The target is the enamine deaminase RidA from Streptomycetaceae.

Target sequence: MTANISRINPDQLHETPGYHHITVVETGRTAYLAGQCPLDRDGSLVGPGSLEAQVDQVVVNALAALAAVNAQPRHVVRSVIYVRSEEREDLGLAWHRLTASALGPAFTSASTLLGVAQLGFTGQLVELDLTVALPD

Starting antibody Fv, numbered sequentially along each chain: VH: EVKLQESGPGLVAPSQSLSITCTVSGFPLTDFAVNWVRQPPGKGLEWLGMIRQRGGTYYNSALKSRLSISKDNSKSQVFLKMNSLQTDDTARYYCARALDSPGFDVILYWGQGTSVTVSS VL: DIELTQSPASLAVSLGQRATISCRASKSVYYDGYQLLFWYQQKPGQPPKLLIYLAKHRQSGVPDRFWGSGSGTDFTLNIHPVEEEDAATYYCQHYSNNLVTFGAGTKLEIK

Here is the predicted structure of the unmutated complex.
């Protein structure tokens, strides 16, 4: 199983901060996670006004979603990180906090980091979209 | 688990060269930068240099003429060489892994360090 | 190259009081949206530990009683209330274009 997921950084592309330009999955089942939002089980926003607290809750929720399909962060093959902000500092904060967390290995595959004008839930500052190559 | 472990000679005579090996585990050297930092006894931290994912090296300008950092990705080892040692090069030498972000790095994971004494 | 000047070199603070540690940069550490200033704690016999990144953001697991502030050239690390386990040396650190600089450190003692 060690060769099912390959991560590739071609020399002609720029040096990356921990992610890879290309992630290849040979075979198996794929799970598409819904965007993970900083809501608790009851649907209430955790950490209103705090990007850091909201990132932490998204990590908790993403780990729970991965566990539900018997996957670990290293099985994430694509991530998109949406941050509601026009400030570059908030993008750096989100990336650092996500990559330093228990979810950190998820961000070694293909990844996109974006600032956006709005997200779907009231007060929401971050959303995480993950694609997972499920283990056998 | 990210781990870094330094291994060095302990005692070195003045004017000789220092060689220290940092053996890493839990991450590939192709993905993360590794820094070298030293600390003389009872003194502060001094950054020595780093080696980037693709092998680019950067050095403290005051020490650059005496330093060489290299690595072997397949052995998960990073090497520090320092020439022309003097007694004030006595220090604890750390290797440390950065956590990279777009636009900045932060040194997050540290080895325990290895003591080097420069004495005749 | 940038110089970082920490003050005081040492201080002694009673349990429960506030410790304030300053870091002044010889030129602005602001670059393209980031205050590129970091704080580390080092307890005796241990390697340094990241406390604060980008001047004011606590690393995960760092208690609220630590906070950073400042911009441009003048930065502070505050500890309130000071607890016994906070006896350590604190370093500010600057990052720019793959170059790293540490301040000389501030030793905090509990009196």
């Amino acid at each position: 199983m060690t060769a099912n997921i390959s991560r590739i950084n071609p020399d002609q592309l720029h040096e990356t901060p921990g992610y890879h330009h290309i992630t290849v999955v040979e075979t198996g089942r794929t799970a598409y996670l819904a965007g993970q939002c900083p809501l608790d089980r009851d649907g209430s926003l955790v950490g209103p006004g705090s990007l850091e607290a909201q990132v932490d809750q998204v990590v908790v929720n993403a780990l729970a979603a991965l566990a539900a399909v018997n996957a670990q962060p290293r099985h994430v093959v694509r991530s998109v990180i949406y941050v509601r902000s026009e400030e570059r500092e908030d993008l750096g904060l989100a990336w650092h906090r996500l990559t330093a967390s228990a979810l950190g290995p998820a961000f070694t595959s293909a990844s996109t980091l974006l600032g956006v004008a709005q997200l779907g839930f009231t007060g929401q500052l971050v959303e995480l979209d993950l694609t997972v190559a499920l283990p056998d | 688990e990210v781990k870094l472990q330094e291994s060095g000679p302990g005692l070195v005579a003045p004017s000789q060269s220092l060689s220290i090996t940092c053996t890493v585990s839990g991450f590939p050297l192709t993905d993360f930068a590794v820094n070298w930092v030293r600390q003389p006894p009872g003194k502060g931290l001094e950054w020595l240099g780093m080696i980037r994912q693709r092998g680019g090296t950067y050095y403290n300008s005051a020490l650059k003429s005496r330093l060489s950092i290299s690595k072997d990705n397949s052995k998960s080892q990073v090497f520090l060489k320092m020439n022309s040692l003097q007694t004030d090069d006595t220090a604890r030498y750390y290797c440390a892994r950065a956590l990279d972000s777009p636009g900045f790095d932060v040194i997050l994971y540290w080895g325990q360090g290895t003591s080097v004494t420069v004495s005749s | 190259d940038i110089e970082l000047t920490q003050s005081p070199a040492s201080l002694a603070v009673s349990l429960g009081q506030r410790a304030t540690i300053s870091c002044r940069a010889s030129k602005s550490v602001y670059y393209d949206g980031y205050q590129l200033l970091f704080w580390y704690q080092q307890k005796p016999g241990q390697p340094p530990k990241l406390l604060i990144y980008l001047a004011k953001h606590r690393q995960s697991g760092v208690p609220d009683r630590f906070w950073g502030s400042g911009s441009g050239t003048d930065f502070t690390l505050n500890i309130h209330p000071v607890e016994e386990e906070d006896a350590a040396t604190y370093y500010c650190q600057h990052y720019s274009n793959n170059l790293v600089t540490f301040g000389a450190g501030t030793k905090l003692e509990i009196k």

Every structure and binding outcome here comes from computation rather than experiment.

## Mutant 1

Problem: Evaluate how VH F104T, VH V106Y and VL K56H affect the starting design, our first parent.

Solution: The mutant probably binds far worse. In the parent, VH F104 and V106 of CDR-H3 rest against target helix residues G92 and H96, while VL K56 grazes target E89. The mutant has no reliable pose, so we cannot tell which replacement is responsible.

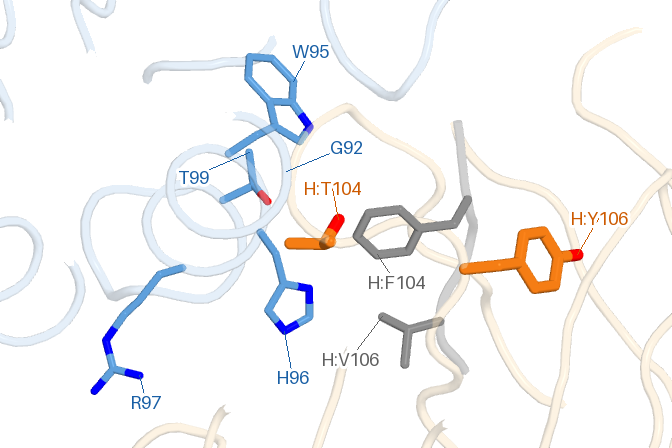
VH V106Y and F104T laid onto the parent's pose near target G92 and H96, with old side chains gray, new ones orange and target residues blue. Throughout, dashed lines are the polar contacts of just the one model drawn; the text counts only contacts that most of the models share.

## Mutant 2

Problem: Might VH P28S, in CDR-H1, be expected to weaken binding?

Solution: No; binding should be similar. Neither proline nor serine makes a lasting target contact here, which likely explains the tolerance.

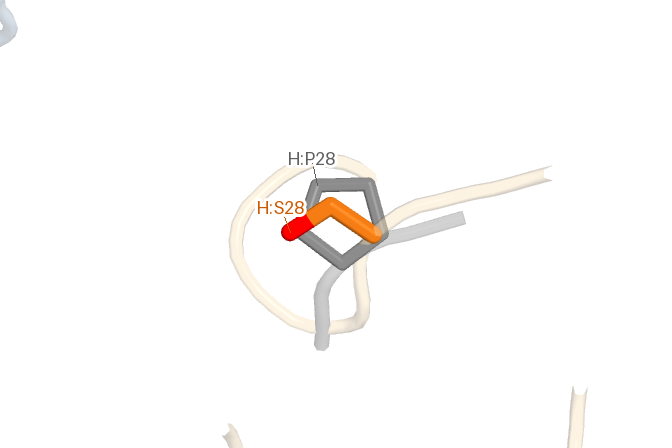
VH P28S, with no target residue close enough to draw.

## Mutant 3

Problem: Does VL Q59E, in CDR-L2, help or hurt?

Solution: It helps predicted binding, and the mutant becomes the parent. Glutamine already hydrogen-bonds to target H96; glutamate keeps that bond and also packs against the histidine. With the same reach and a negative charge, it may be the better partner, especially if H96 is partly protonated.

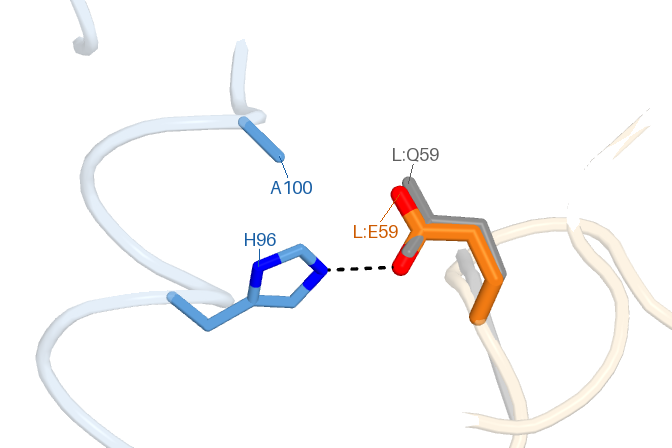
VL Q59E beside target H96 and A100.

## Mutant 4

Problem: How do VH D31H, Q53G and D100M compare with the parent?

Solution: The mutant probably matches it, so the parent stays. In CDR-H1, VH H31 trades a hydrogen bond to target H20 for bonds to the backbone of target G18 and Y19, packing against all three. In CDR-H2, VH G53 gives up packing on target E15 and a bond to target T16, but its backbone bonds to E15 while that of VH R54 stops doing so. VH M100 keeps the aspartate's contacts with target P17 and W95. Gains and losses may cancel.

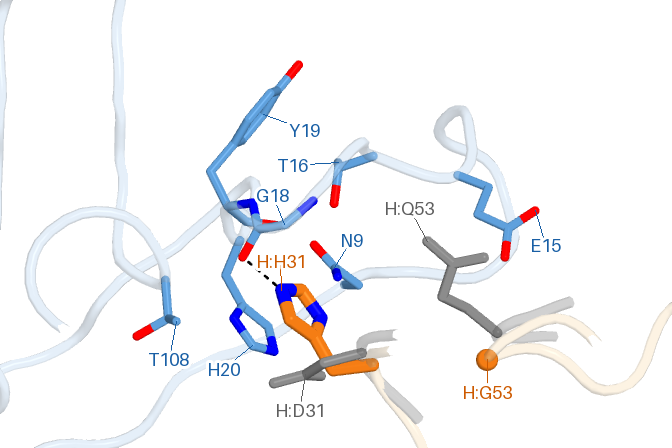
VH D31H and Q53G near target E15, T16, G18, Y19 and H20.

## Mutant 5

Problem: Should we expect poorer binding from VH D31Y, VH F104S and VL Y34N?

Solution: Yes, much poorer binding is predicted. In the parent, VH D31 bonds to target H20, VH F104 covers target G92, and VL Y34 in CDR-L1 lies across target R88, E89 and G92. Glycine leaves a flat patch on a helix that suits aromatic rings, and losing both may be costly. Without a dependable pose for the mutant, that remains a guess.

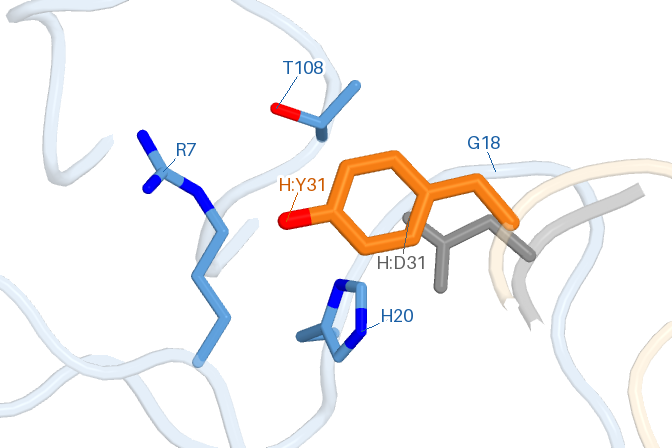
VH D31Y near target G18 and H20.

## Mutant 6

Problem: Do VH F32L, VH D100P and VL Y31D help or hurt?

Solution: They help in the prediction, and all three carry forward. In CDR-L1, VL D31 forms a backbone hydrogen bond to target R88, where tyrosine had no stable contact; its charge may also suit the arginine. VH P100 keeps the packing on target P17 and the backbone bond to target W95, and might stiffen CDR-H3. Meanwhile, VH L32 loses phenylalanine's contact with target G18, and VH R54 stops packing on target D11. This mutant alone cannot apportion the credit.

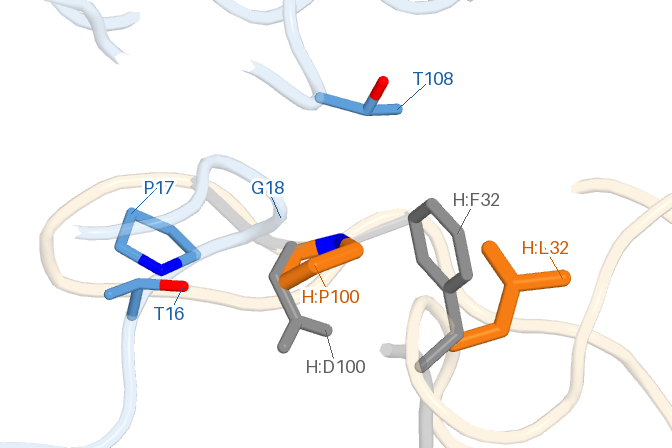
VH D100P and F32L near target P17 and G18.

## Mutant 7

Problem: Evaluate the reversion VH L32F against the parent.

Solution: It probably binds about as well, and leucine stays. Neither residue holds a target contact in this background. The previous gain therefore likely comes from VH D100P, VL Y31D or both.

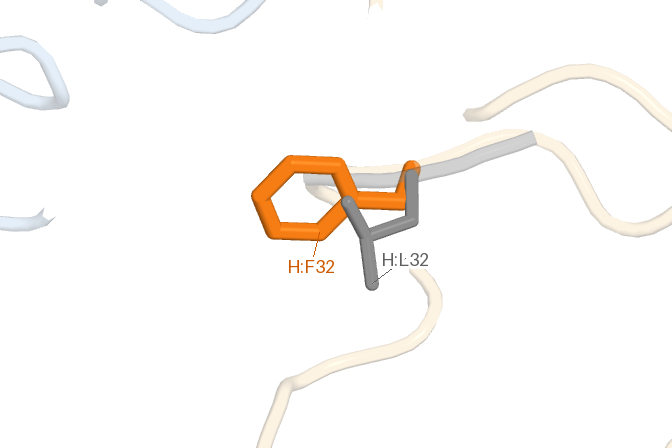
VH L32F, with no target residue within drawing range.

## Mutant 8

Problem: Might VH R54V, L99E and S101T be expected to bind the target more poorly?

Solution: Yes, poorer binding is expected. VH R54 hydrogen-bonds to the backbone of target loop residues P10, L13 and H14, and through its own backbone to target E15. Valine has no side-chain donors and keeps only the packing on E15. In CDR-H3, VH L99 sits against target T99 and A100, whereas the charged glutamate only brushes T99. These losses apparently outweigh the packing that VH T101 gains on target G92 and W95.

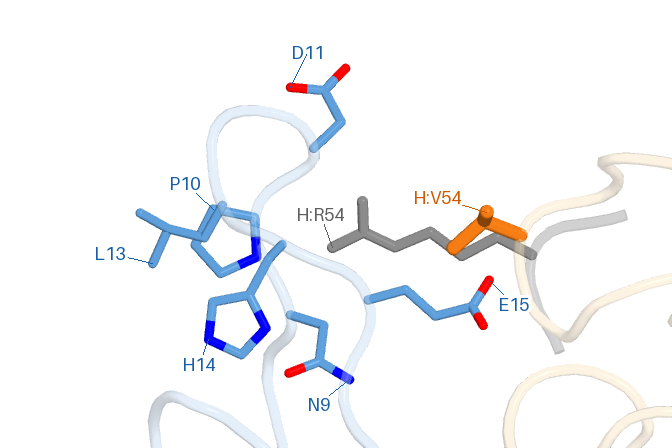
VH R54V beside target P10, L13, H14 and E15.

## Mutant 9

Problem: Do VH P100I, P102I and F104P, all in CDR-H3, help or hurt?

Solution: They hurt predicted binding badly. In the parent, both prolines nestle against target P17, VH P102 also packs on target W95, and VH F104 covers target G92. The mutant finds no convincing pose. Removing two prolines and adding another could reshape the loop, however hydrophobic it remains.

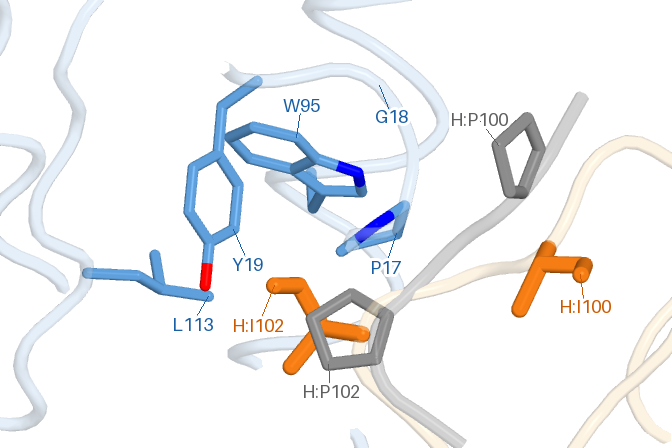
VH P102I and P100I near target P17 and W95.

## Mutant 10

Problem: Evaluate VH R52K, VH Y109V and VL D31W against the parent.

Solution: The mutant probably underperforms it. In CDR-H2, VH R52 packs against target E15 and forms a salt bridge with it. Lysine keeps the charge but hardly reaches E15, suggesting that arginine's length and geometry matter. VL W31 also loses the backbone bond to target R88, and VH V109 loses a faint contact with target A100. Any of these could contribute.

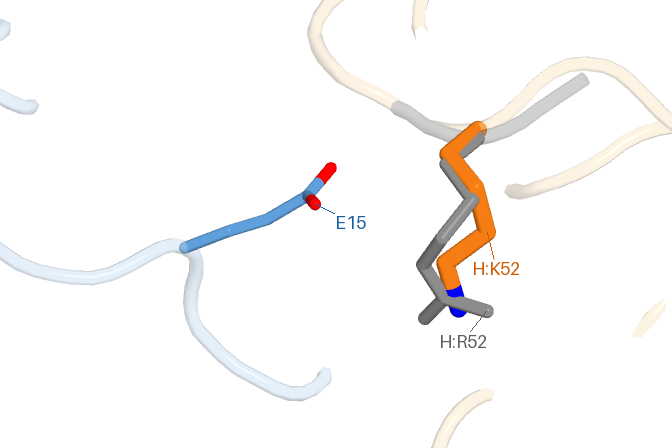
VH R52K beside target E15.

## Mutant 11

Problem: Is weaker binding likely with VH P100N, VL K56N and VL S60G?

Solution: Yes, it should be weaker. Yet VH N100 keeps proline's contacts with target P17 and W95. In CDR-L2, VL N56 grazes target E89 as lysine does, and VL G60 loses only a marginal contact with target R97. The contacts do not explain the decline; greater loop flexibility is one possibility.

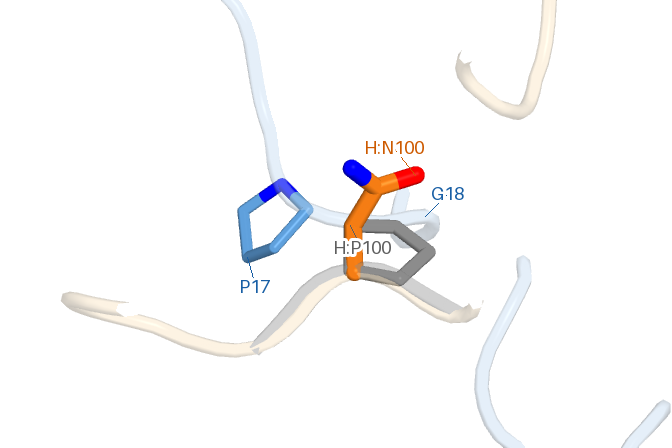
VH P100N near target P17 and G18.

## Mutant 12

Problem: Does VH V106T help or hurt?

Solution: Neither, by prediction, so valine stays. Threonine has nearly the same branched shape, which may be why it packs on target H96 too. Nearby, VH L99 gains contact with H96 while VH F104 slips off target G92.

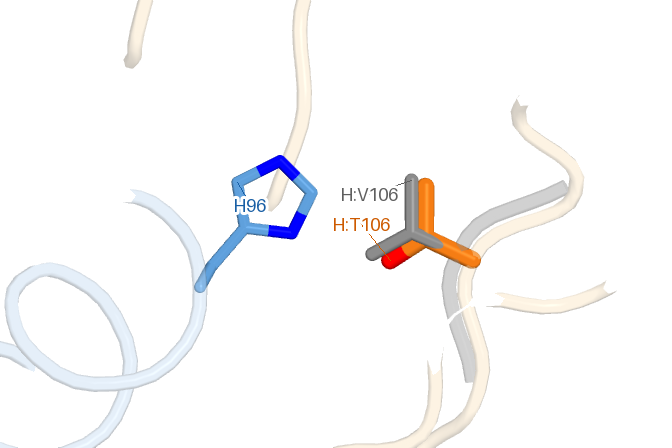
VH V106T against target H96.

## Mutant 13

Problem: How do VH G103K, VL G33D and VL E59D affect the parent?

Solution: The mutant probably falls far short of it. VL D59 loses the hydrogen bond to target H96, plausibly because aspartate is shorter. VL D33 packs on target R88 but brings a like charge close to target E87. VH K103 loses glycine's light touch on R88.

The backbones of VL D31 and D32 also let go of R88, and that of VH R54 releases target E15. New bonds from VL Y34 to the backbone of target R88 and G92, and from VL Y53 to target E52, apparently do not compensate.

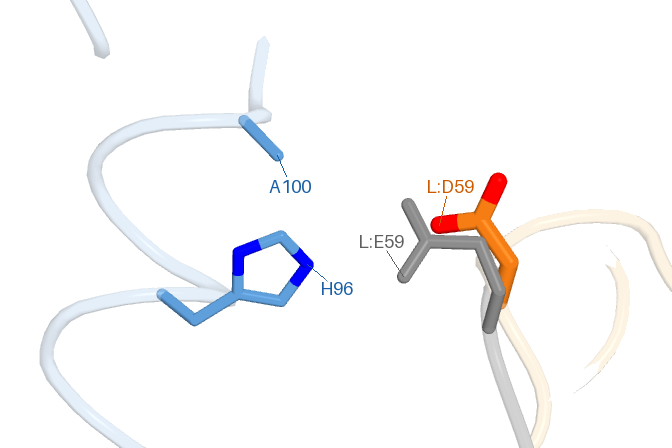
VL E59D near target H96 and A100.

## Mutant 14

Problem: Might VH P102F, VH V106H and VL G33N be expected to weaken binding?

Solution: Yes, far weaker binding is predicted, although each new residue adds contacts. VH F102 keeps proline's packing on target P17 and W95, reaches target L113 and makes a backbone bond to target R88. VH H106 adds a hydrogen bond to the packing on target H96. VL N33 bonds to the backbone of target R88 and E89, where glycine only skims E89.

Elsewhere, VH R54 loses its backbone bond to target E15, and VH F104 leaves target G92. Both losses also occur in mutants that match their parents, so the contacts explain little. Larger side chains may strain the loops.

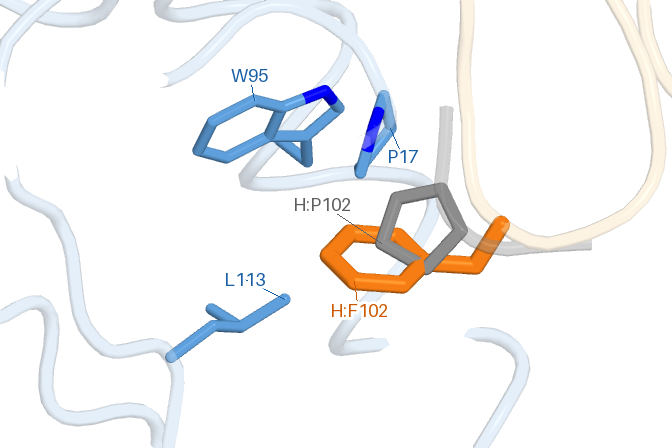
VH P102F among target P17, W95 and L113.

## What this target wants

The best design overall is mutant 6, carrying VH F32L, VH D100P, VL Y31D and VL Q59E. It is predicted to bind far better than the start, with a confidently modelled interface.

Final sequence: VH: EVKLQESGPGLVAPSQSLSITCTVSGFPLTDLAVNWVRQPPGKGLEWLGMIRQRGGTYYNSALKSRLSISKDNSKSQVFLKMNSLQTDDTARYYCARALPSPGFDVILYWGQGTSVTVSS VL: DIELTQSPASLAVSLGQRATISCRASKSVYDDGYQLLFWYQQKPGQPPKLLIYLAKHRESGVPDRFWGSGSGTDFTLNIHPVEEEDAATYYCQHYSNNLVTFGAGTKLEIK

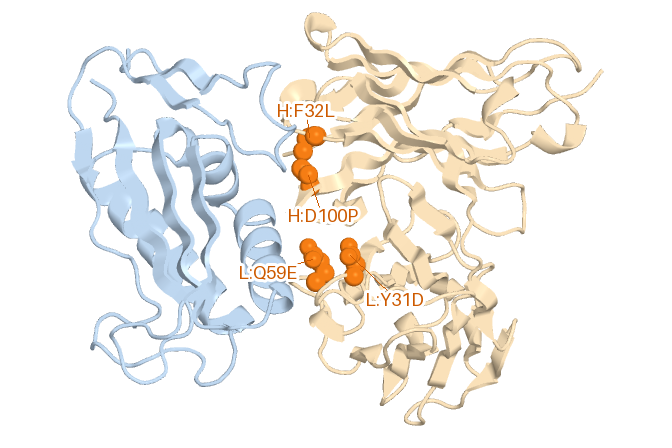
The final complex, with the target pale blue, the binder pale orange and side chains that differ from the start as orange spheres.

Along the target's P10–P17 loop, the predictions favor arginine at VH 52 for a salt bridge to E15, and at VH 54 for backbone hydrogen bonds. They favor prolines at VH 100 and 102 against target P17 and W95.

Along the target helix, they favor aromatic VH F104 and VL Y34 over G92, hydrophobic VH L99 against T99 and A100, and acidic VL D31 and D32 beside R88, with D32 forming a salt bridge. VL H57 supplies a hydrogen bond to target E89. Target H96, flanked by VL Y53, suits a small branched residue at VH 106 and glutamate at VL 59, the only replacement that improves predicted binding when tested alone.

The predictions argue against replacing VH F104 or VL G33, enlarging VH 102 or 106, shortening VL E59 and placing an acid near target E87. These cautions come from combined replacements, so individual costs remain uncertain. VH 28 and 32 tolerate the changes tried, and extra contacts alone do not guarantee better predicted binding.